# Mutating a nanobody against Cgi121

The target is Cgi121, a subunit of the EKC/KEOPS complex of Schizosaccharomyces pombe: MILPLFPETQVHVFVYENVSNCAAIHEQLISQNPIYDYAFLDAATILYKKQVYSAIIRALEDRRDEQMKTKTIHSEVILSLSPKTEISSAFRQFSMTKKSKNIVVVKIDSKLTEEEEFERLDKLVEGNRVEFSDEELQKLIDFKVLKKNYKLDPSTLENPLASILSSIALRGYS

The starting binder is a nanobody (VHH): QVQLVESGGGLVQAGGSLRLSCAASGRTFSDYTMAWFRRAPGKEREFVAAITPSGDSTFYTDSVKGRFTISRDHAKNTVSLQMNSLRPEDTAVYYCAAESYDFGTPSEYDYWGQGTRVTVSA

Computed backbone of the complex, before any changes:
């Protein structure tokens, strides 16, 4: 996929459910295996496609403007999901952990088609790919986690999208 | 920023043991994934072991599993590598490294010590 504001940047997003090897993936991340150069998100924290796209756009804008706070675009996507600027909090809240069951995987600056990237990723993830859609994401979300991460109250839980997107867009202006 | 200082290297005979220590100074040791890497003469630096910020998880390269143990002490801001059953192929300069985040991306160790030499004689 190509975002209109970033025509030279190919992005792919995949969703996996029932992942059995998050611990093994985490081990590869810790040991700096470059084959695993993706952003691995816990799907329990993602309710909307627009949530992910907004974080990607924010990360790409910060890269363009030389304002990235982390060393790679994938780590910057994880930071950009957070309403706060504190880096370690963002990763604790949104990253896949060894205990995650469902994941969202983002690849930025891909040189591959979606199908080619999927074939590569599918060798790394032991789980079932599902569509990257609001319908599928809503089956995987943990609303207690979402409420905590974005400090949503009962009134915003009926339509949390605007509150979540504002949190992403306004990070650093509070 | 974090400064890392390794100690405990030296000469040891094969089958022996050494304990490496890494003292960390700086503001948030408890937030860091800590790791040991090593570089043998003429080779690229390679991952040896890592421990998460909480200490809940440890990771080892295959050639050291069962022989090396990484641990951390939050009160002393230290990370240790207990190396047992040492082999000549473990001869290397050992580096302590720190990454301030536990990511869903490949780790980017931002801070490095200067290294401590371990020589294992046959």
């Amino acid at each position: 996929m190509i975002l209109p504001l970033f025509p030279e940047t190919q992005v792919h997003v995949f969703v996996y459910e029932n992942v059995s090897n998050c611990a093994a993936i985490h081990e590869q991340l810790i040991s700096q295996n470059p084959i695993y150069d993706y952003a691995f998100l816990d799907a329990a924290t993602i309710l909307y496609k627009k949530q992910v796209y907004s974080a990607i756009i924010r990360a790409l804008e910060d890269r363009r403007d030389e304002q990235m706070k982390t060393k790679t675009i994938h780590s910057e996507v994880i930071l950009s999901l957070s309403p706060k600027t504190e880096i370690s909090s963002a990763f604790r809240q949104f990253s896949m952990t060894k205990k995650s069951k469902n994941i969202v995987v983002v690849k930025i600056d891909s040189k591959l088609t979606e199908e080619e990237e999927f074939e590569r990723l599918d060798k790394l993830v032991e789980g079932n790919r599902v569509e990257f859609s609001d319908e599928e994401l809503q089956k995987l979300i943990d609303f207690k986690v979402l409420k905590k991460n974005y400090k949503l109250d009962p009134s915003t839980l009926e339509n949390p999208l605007a509150s979540i997107l504002s949190s992403i867009a306004l990070r650093g202006y509070s | 920023q974090v400064q890392l200082v390794e100690s405990g290297g030296g000469l040891v005979q094969a089958g022996g043991s050494l304990r490496l220590s890494c003292a960390a100074s700086g503001r948030t040791f408890s937030d860091y994934t800590m790791a040991w890497f090593r570089r043998a003469p003429g080779k690229e630096r390679e991952f040896v072991a890592a421990i998460t910020p909480s200490g809940d998880s440890t990771f080892y390269t295959d050639s050291v599993k069962g022989r090396f143990t990484i641990s951390r002490d939050h009160a002393k801001n230290t990370v240790s590598l207990q190396m047992n059953s040492l082999r000549p192929e473990d001869t290397a300069v050992y580096y302590c490294a720190a990454e301030s985040y536990d990511f869903g991306t490949p780790s980017e160790y931002d801070y490095w010590g200067q290294g401590t030499r371990v020589t294992v004689s046959a």

The site is built from target helices (around H26–S31, H74–I78 and I87–R92), neighboring loops and a strand. The binder's CDR3 supplies most of the interface, with G104 and S107 bonding backbone to backbone with target F40 and L29. Framework residues F47 and F59 rest against target I30.

Binding outcomes and structures here are all computer predictions, not measurements. Numbering runs sequentially along each chain, not by an antibody scheme. Each trial mutates the parent, the best design so far.

## Trial 1: P53W + E108D

What follows from a tryptophan in CDR2 and a shorter acid in CDR3?

The design ranks far worse, and the parent stays. Binder P53 had no steady contact, while E108 lay against target K71. The mutant cannot be placed reliably on the target, so contacts cannot show which mutation is responsible.

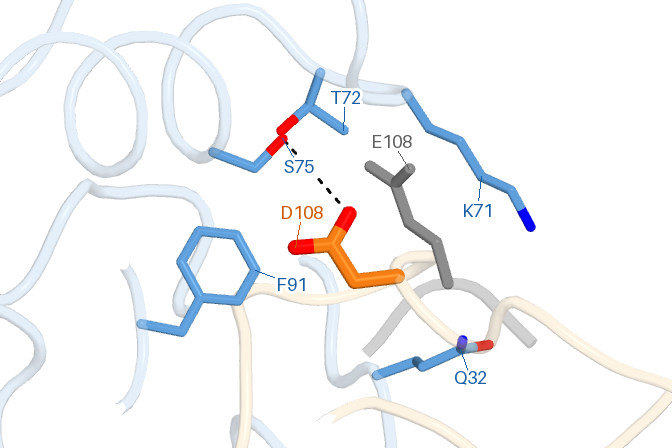
E108D near target K71, T72 and S75, with the old side chain gray, the new one orange and target residues blue. Only one of the repeated predictions is pictured each time, with dashes for its possible hydrogen bonds; a bond that most other predictions lack is treated as absent in the text.

## Trial 2: S57D

Does a negative charge at this CDR2 position matter?

The prediction is about level, so the parent stays. A hydrogen bond to target K98 becomes a salt bridge, whose benefit may be offset by the cost of stripping water from the charges.

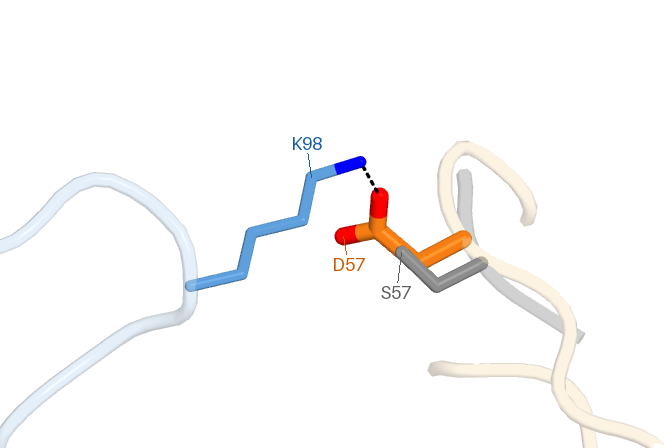
S57D beside target K98.

## Trial 3: E99A + F103W + S107T

How does CDR3 fare with an acid removed, a larger ring and an extra methyl group?

It ranks far better and becomes the parent. Binder F103 touched target F91, whereas W103 lies against H26, M96, T97 and K98 and makes a backbone hydrogen bond to S95. Binder T107 keeps serine's contacts, and position 99 has no steady partner before or after. The broader packing is a plausible cause, but losing the acid could also affect the loop.

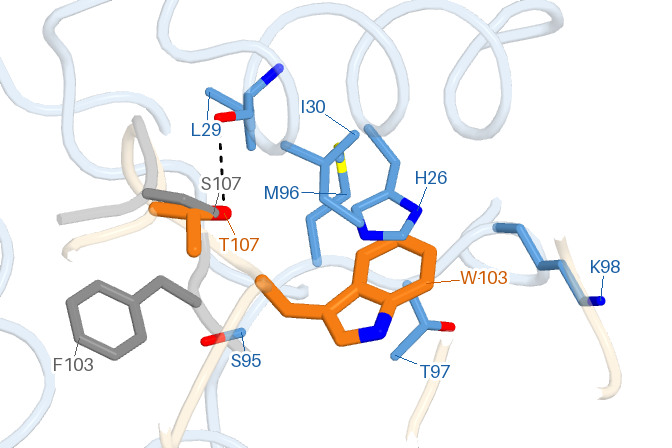
F103W and S107T with target H26, L29, I30 and S95–K98.

## Trial 4: S57D + Y101W + W103M

What if the CDR2 aspartate accompanies a larger ring at 101 and a flexible chain at 103?

The combination is expected to enhance affinity and is carried forward. Binder D57 forms its salt bridge with target K98, and W101 covers target I87 and F91 as tyrosine did. Binder M103 touches only target S95, so tryptophan's wide reach appears dispensable. Since S57D alone changed little earlier, the CDR3 pair may matter more.

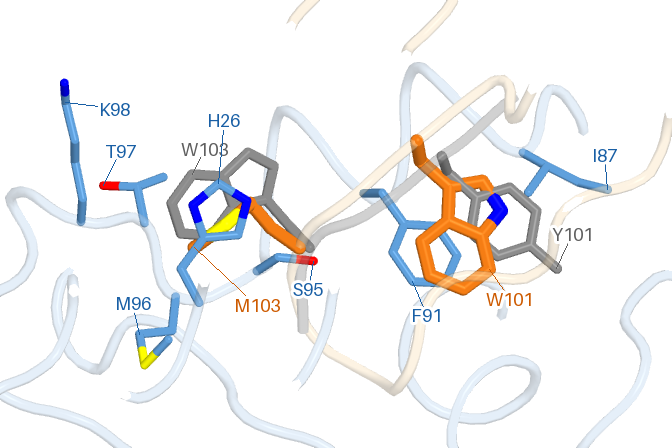
W103M and Y101W among target H26, I87, F91, S95 and K98.

## Trial 5: P53W + S54E

What do added bulk and charge do in CDR2?

The design ranks about the same and is not kept. Neither position had a steady contact. Now W53 leans on target R92 and E54 grazes it, but packing on target I30 is lost elsewhere, perhaps cancelling any gain.

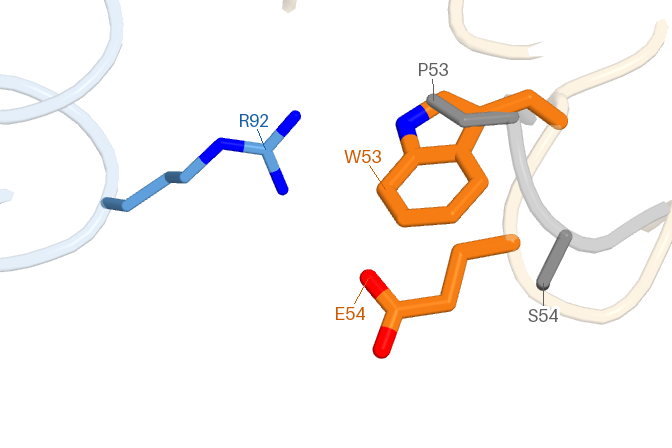
P53W and S54E near target R92.

## Trial 6: E108Y

Can an aromatic ring stand in for this CDR3 glutamate?

The mutant comes out far behind in the prediction and is discarded. In the parent, E108 hydrogen-bonds to target S75 and to the backbone of target K71 and T72. Tyrosine retains only the packing on K71. A carboxylate can accept several hydrogen bonds at once, which probably suits this spot. Aspartate may have been too short in trial 1, though it was not tested alone.

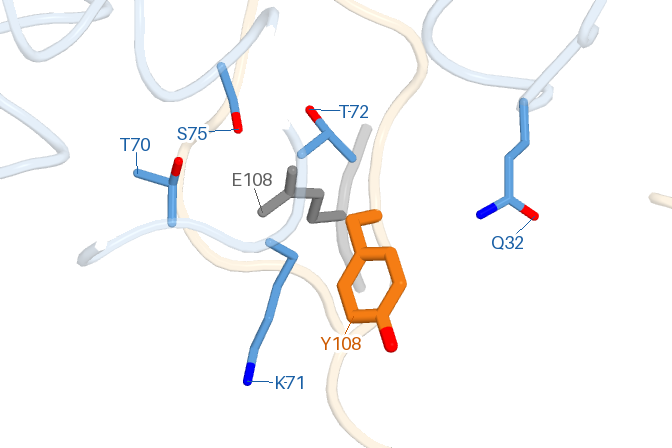
E108Y beside target K71, T72 and S75.

## Trial 7: R27F + P53Y + T107V

How do aromatic rings in CDR1 and CDR2 combine with a valine in CDR3?

They leave the ranking essentially unchanged, and the parent stays. Binder Y53 reaches target R92, and V107 adds packing on target L29 while keeping the backbone bonds. Binder position 27 stays out of contact. Losing the salt bridge from binder D110 to target K71 may offset the additions.

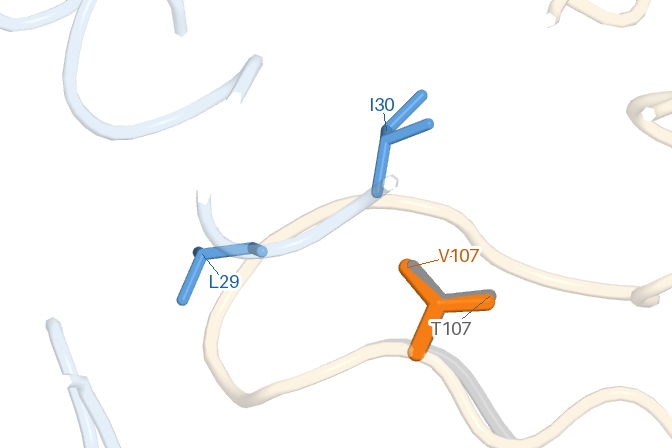
T107V with target L29 and I30.

## Trial 8: D31E + T107V

What happens when the valine comes with a longer acid in CDR1?

Predicted affinity hardly moves, and neither mutation is kept. Binder position 31 has no steady contact with either acid. V107 again meets target L29, but binder T33 and A50 leave target I30, and binder K65 loses its salt bridge to target E27.

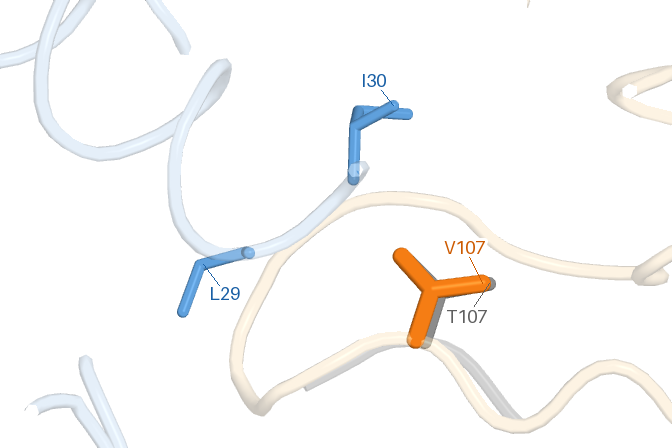
T107V next to target L29 and I30.

## Trial 9: R27F + S54E + T107V

Does the valine fare differently beside a CDR1 phenylalanine and a CDR2 glutamate?

This design is roughly tied with the parent, which stays. Binder positions 27 and 54 hold no steady contact before or after. V107 gains target L29 as before, while other packing on target I30 and the salt bridge to target K71 drop away.

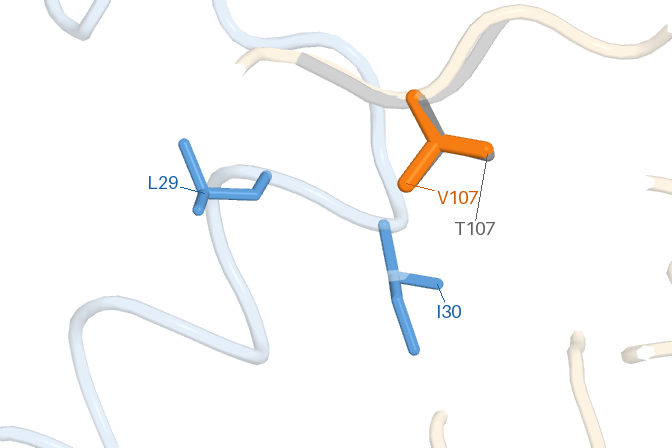
T107V alongside target L29 and I30.

## Trial 10: P53Y + S54E + T107V

And what if tyrosine and glutamate in CDR2 join the valine?

The design comes out ahead in the prediction and becomes the parent. Binder Y53 rests on target R92, E54 brushes target K98, and V107 adds target L29. Binder D31 and S100 also gain backbone hydrogen bonds to R92, suggesting that the ring helps position the arginine. Each mutation has already appeared in a level trial, so the gain seems to belong to the combination.

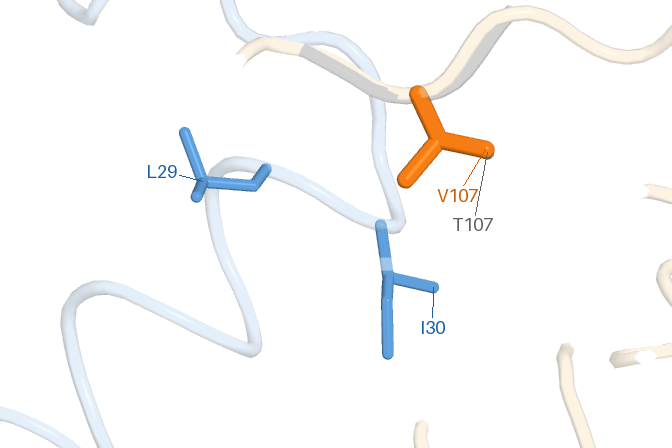
T107V against target L29 and I30.

## Trial 11: R27F

What does replacing this CDR1 arginine do by itself?

It is expected neither to help nor to hurt, and is not kept. Neither side chain has a steady target contact. Binder D110 loses its salt bridge to target K71, which hints that this pairing contributes little.

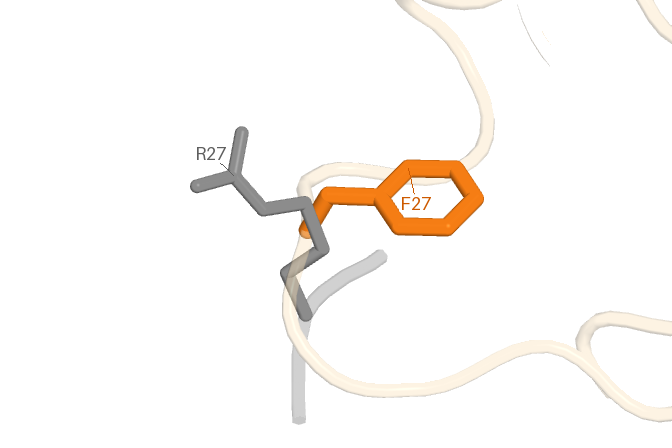
R27F, with no target residue close enough to draw.

## Trial 12: S100W + M103Y

How does CDR3 respond to two more aromatic side chains?

The result is far inferior by the score, so the parent stays. Binder position 100 trades its backbone bond to target R92 for packing on I87 and S88, and binder D31 loses its bond to R92 too. Binder Y103 adds target H26 and T97 to the S95 contact. Position 103 has accepted a large ring before, so disruption around R92 is a reasonable suspect, but neither mutation is isolated.

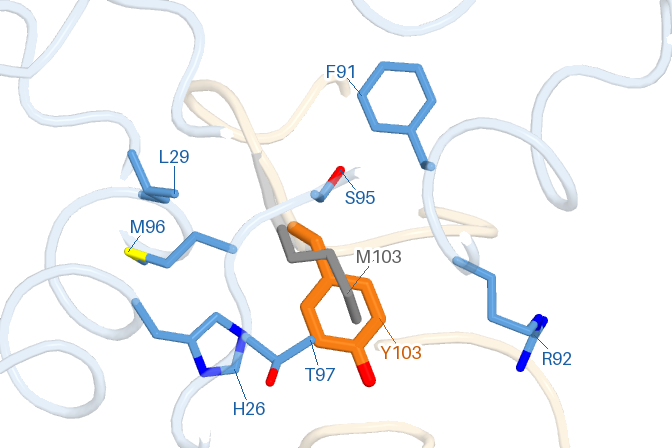
M103Y among target H26, F91, R92, S95 and T97.

## Trial 13: R27F + D31E + Y53W

What comes of enlarging the CDR2 ring along with two CDR1 mutations?

The ranking is about the same, and the parent remains. Binder W53 lies on target R92 as tyrosine did, E31 preserves the backbone bond to it, and F27 finds no partner. Either ring seems to serve at 53.

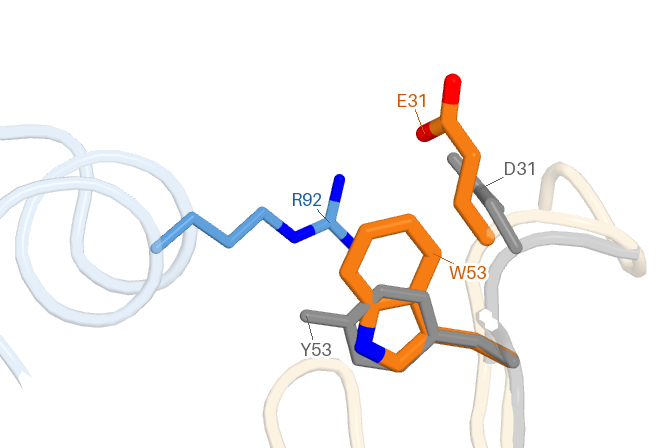
D31E and Y53W around target R92.

## Trial 14: Y53Q

How does a polar amide compare with the CDR2 ring?

It ranks slightly worse and is dropped. Glutamine loses the packing on target R92, and the backbone bonds from binder D31 and S100 to that arginine go too. This fits a modest role for a flat ring supporting the arginine.

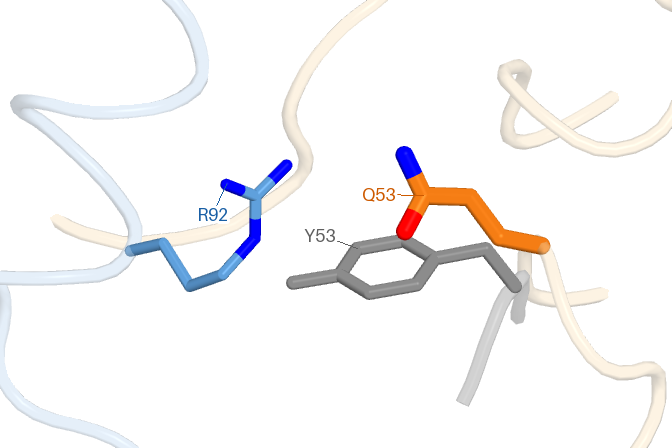
Y53Q near target R92.

## Trial 15: R27F + T33S + W101Y

What if 101 returns to tyrosine while CDR1 gains a ring and loses a methyl group?

These mutations are expected to reduce affinity and are not kept. Binder Y101 touches target S75 and F91, where tryptophan touched S88 and F91. Binder positions 27 and 33 have no steady contacts either way, but framework packing on target I30 and Q32 is lost. R27F alone was neutral, which points to W101Y, T33S or both.

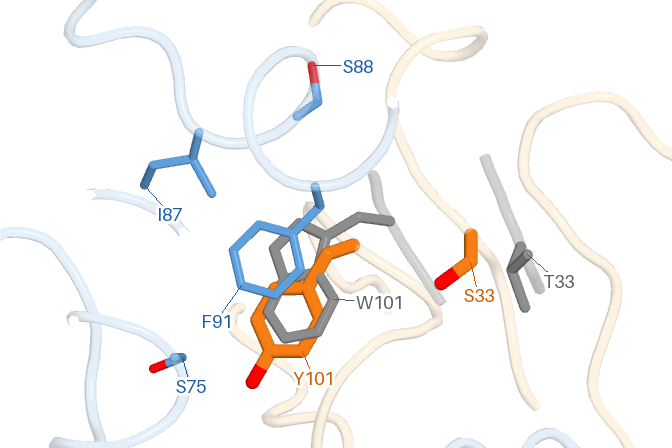
W101Y and T33S with target S75, I87, S88 and F91.

## The resulting design

The best design comes from trial 10 and ranks far better than the start. It carries P53Y + S54E + S57D + E99A + Y101W + F103M + S107V, and its interface is modelled with confidence.

Its sequence is: QVQLVESGGGLVQAGGSLRLSCAASGRTFSDYTMAWFRRAPGKEREFVAAITYEGDDTFYTDSVKGRFTISRDHAKNTVSLQMNSLRPEDTAVYYCAAASWDMGTPVEYDYWGQGTRVTVSA

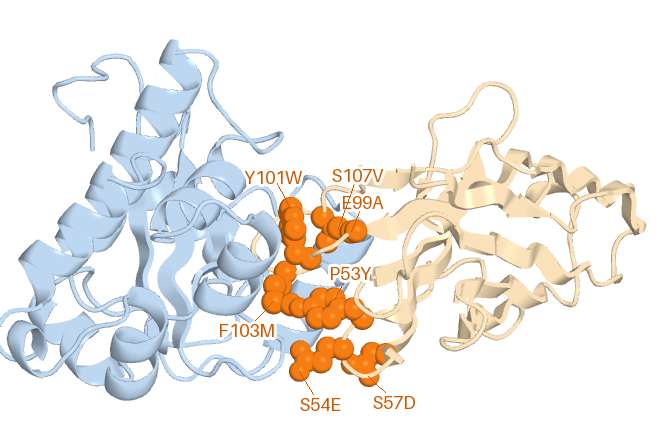
The final complex, with the target pale blue, the binder pale orange and side chains that differ from the start as orange spheres.

## What Cgi121 wants from a binder

The predictions favor a CDR3 held by backbone bonds from positions 104 and 107 to target F40 and L29, with framework aromatics covering target I30. The clearest side-chain preference is glutamate at binder 108, bonding to target K71, T72 and S75.

They also favor, more mildly, tyrosine or tryptophan at binder 53 against target R92. Other choices gain support only in combination: tryptophan at 101 on target F91, methionine or tryptophan at 103 near target S95, valine at 107 on target L29 and I30, and aspartate at 57 facing target K98.

The predictions argue against tyrosine at 108 and against the pairs P53W + E108D, S100W + M103Y and T33S + W101Y. Mutating binder 27, away from the interface, offers nothing evident, and new packing is a doubtful bargain when it costs existing hydrogen bonds.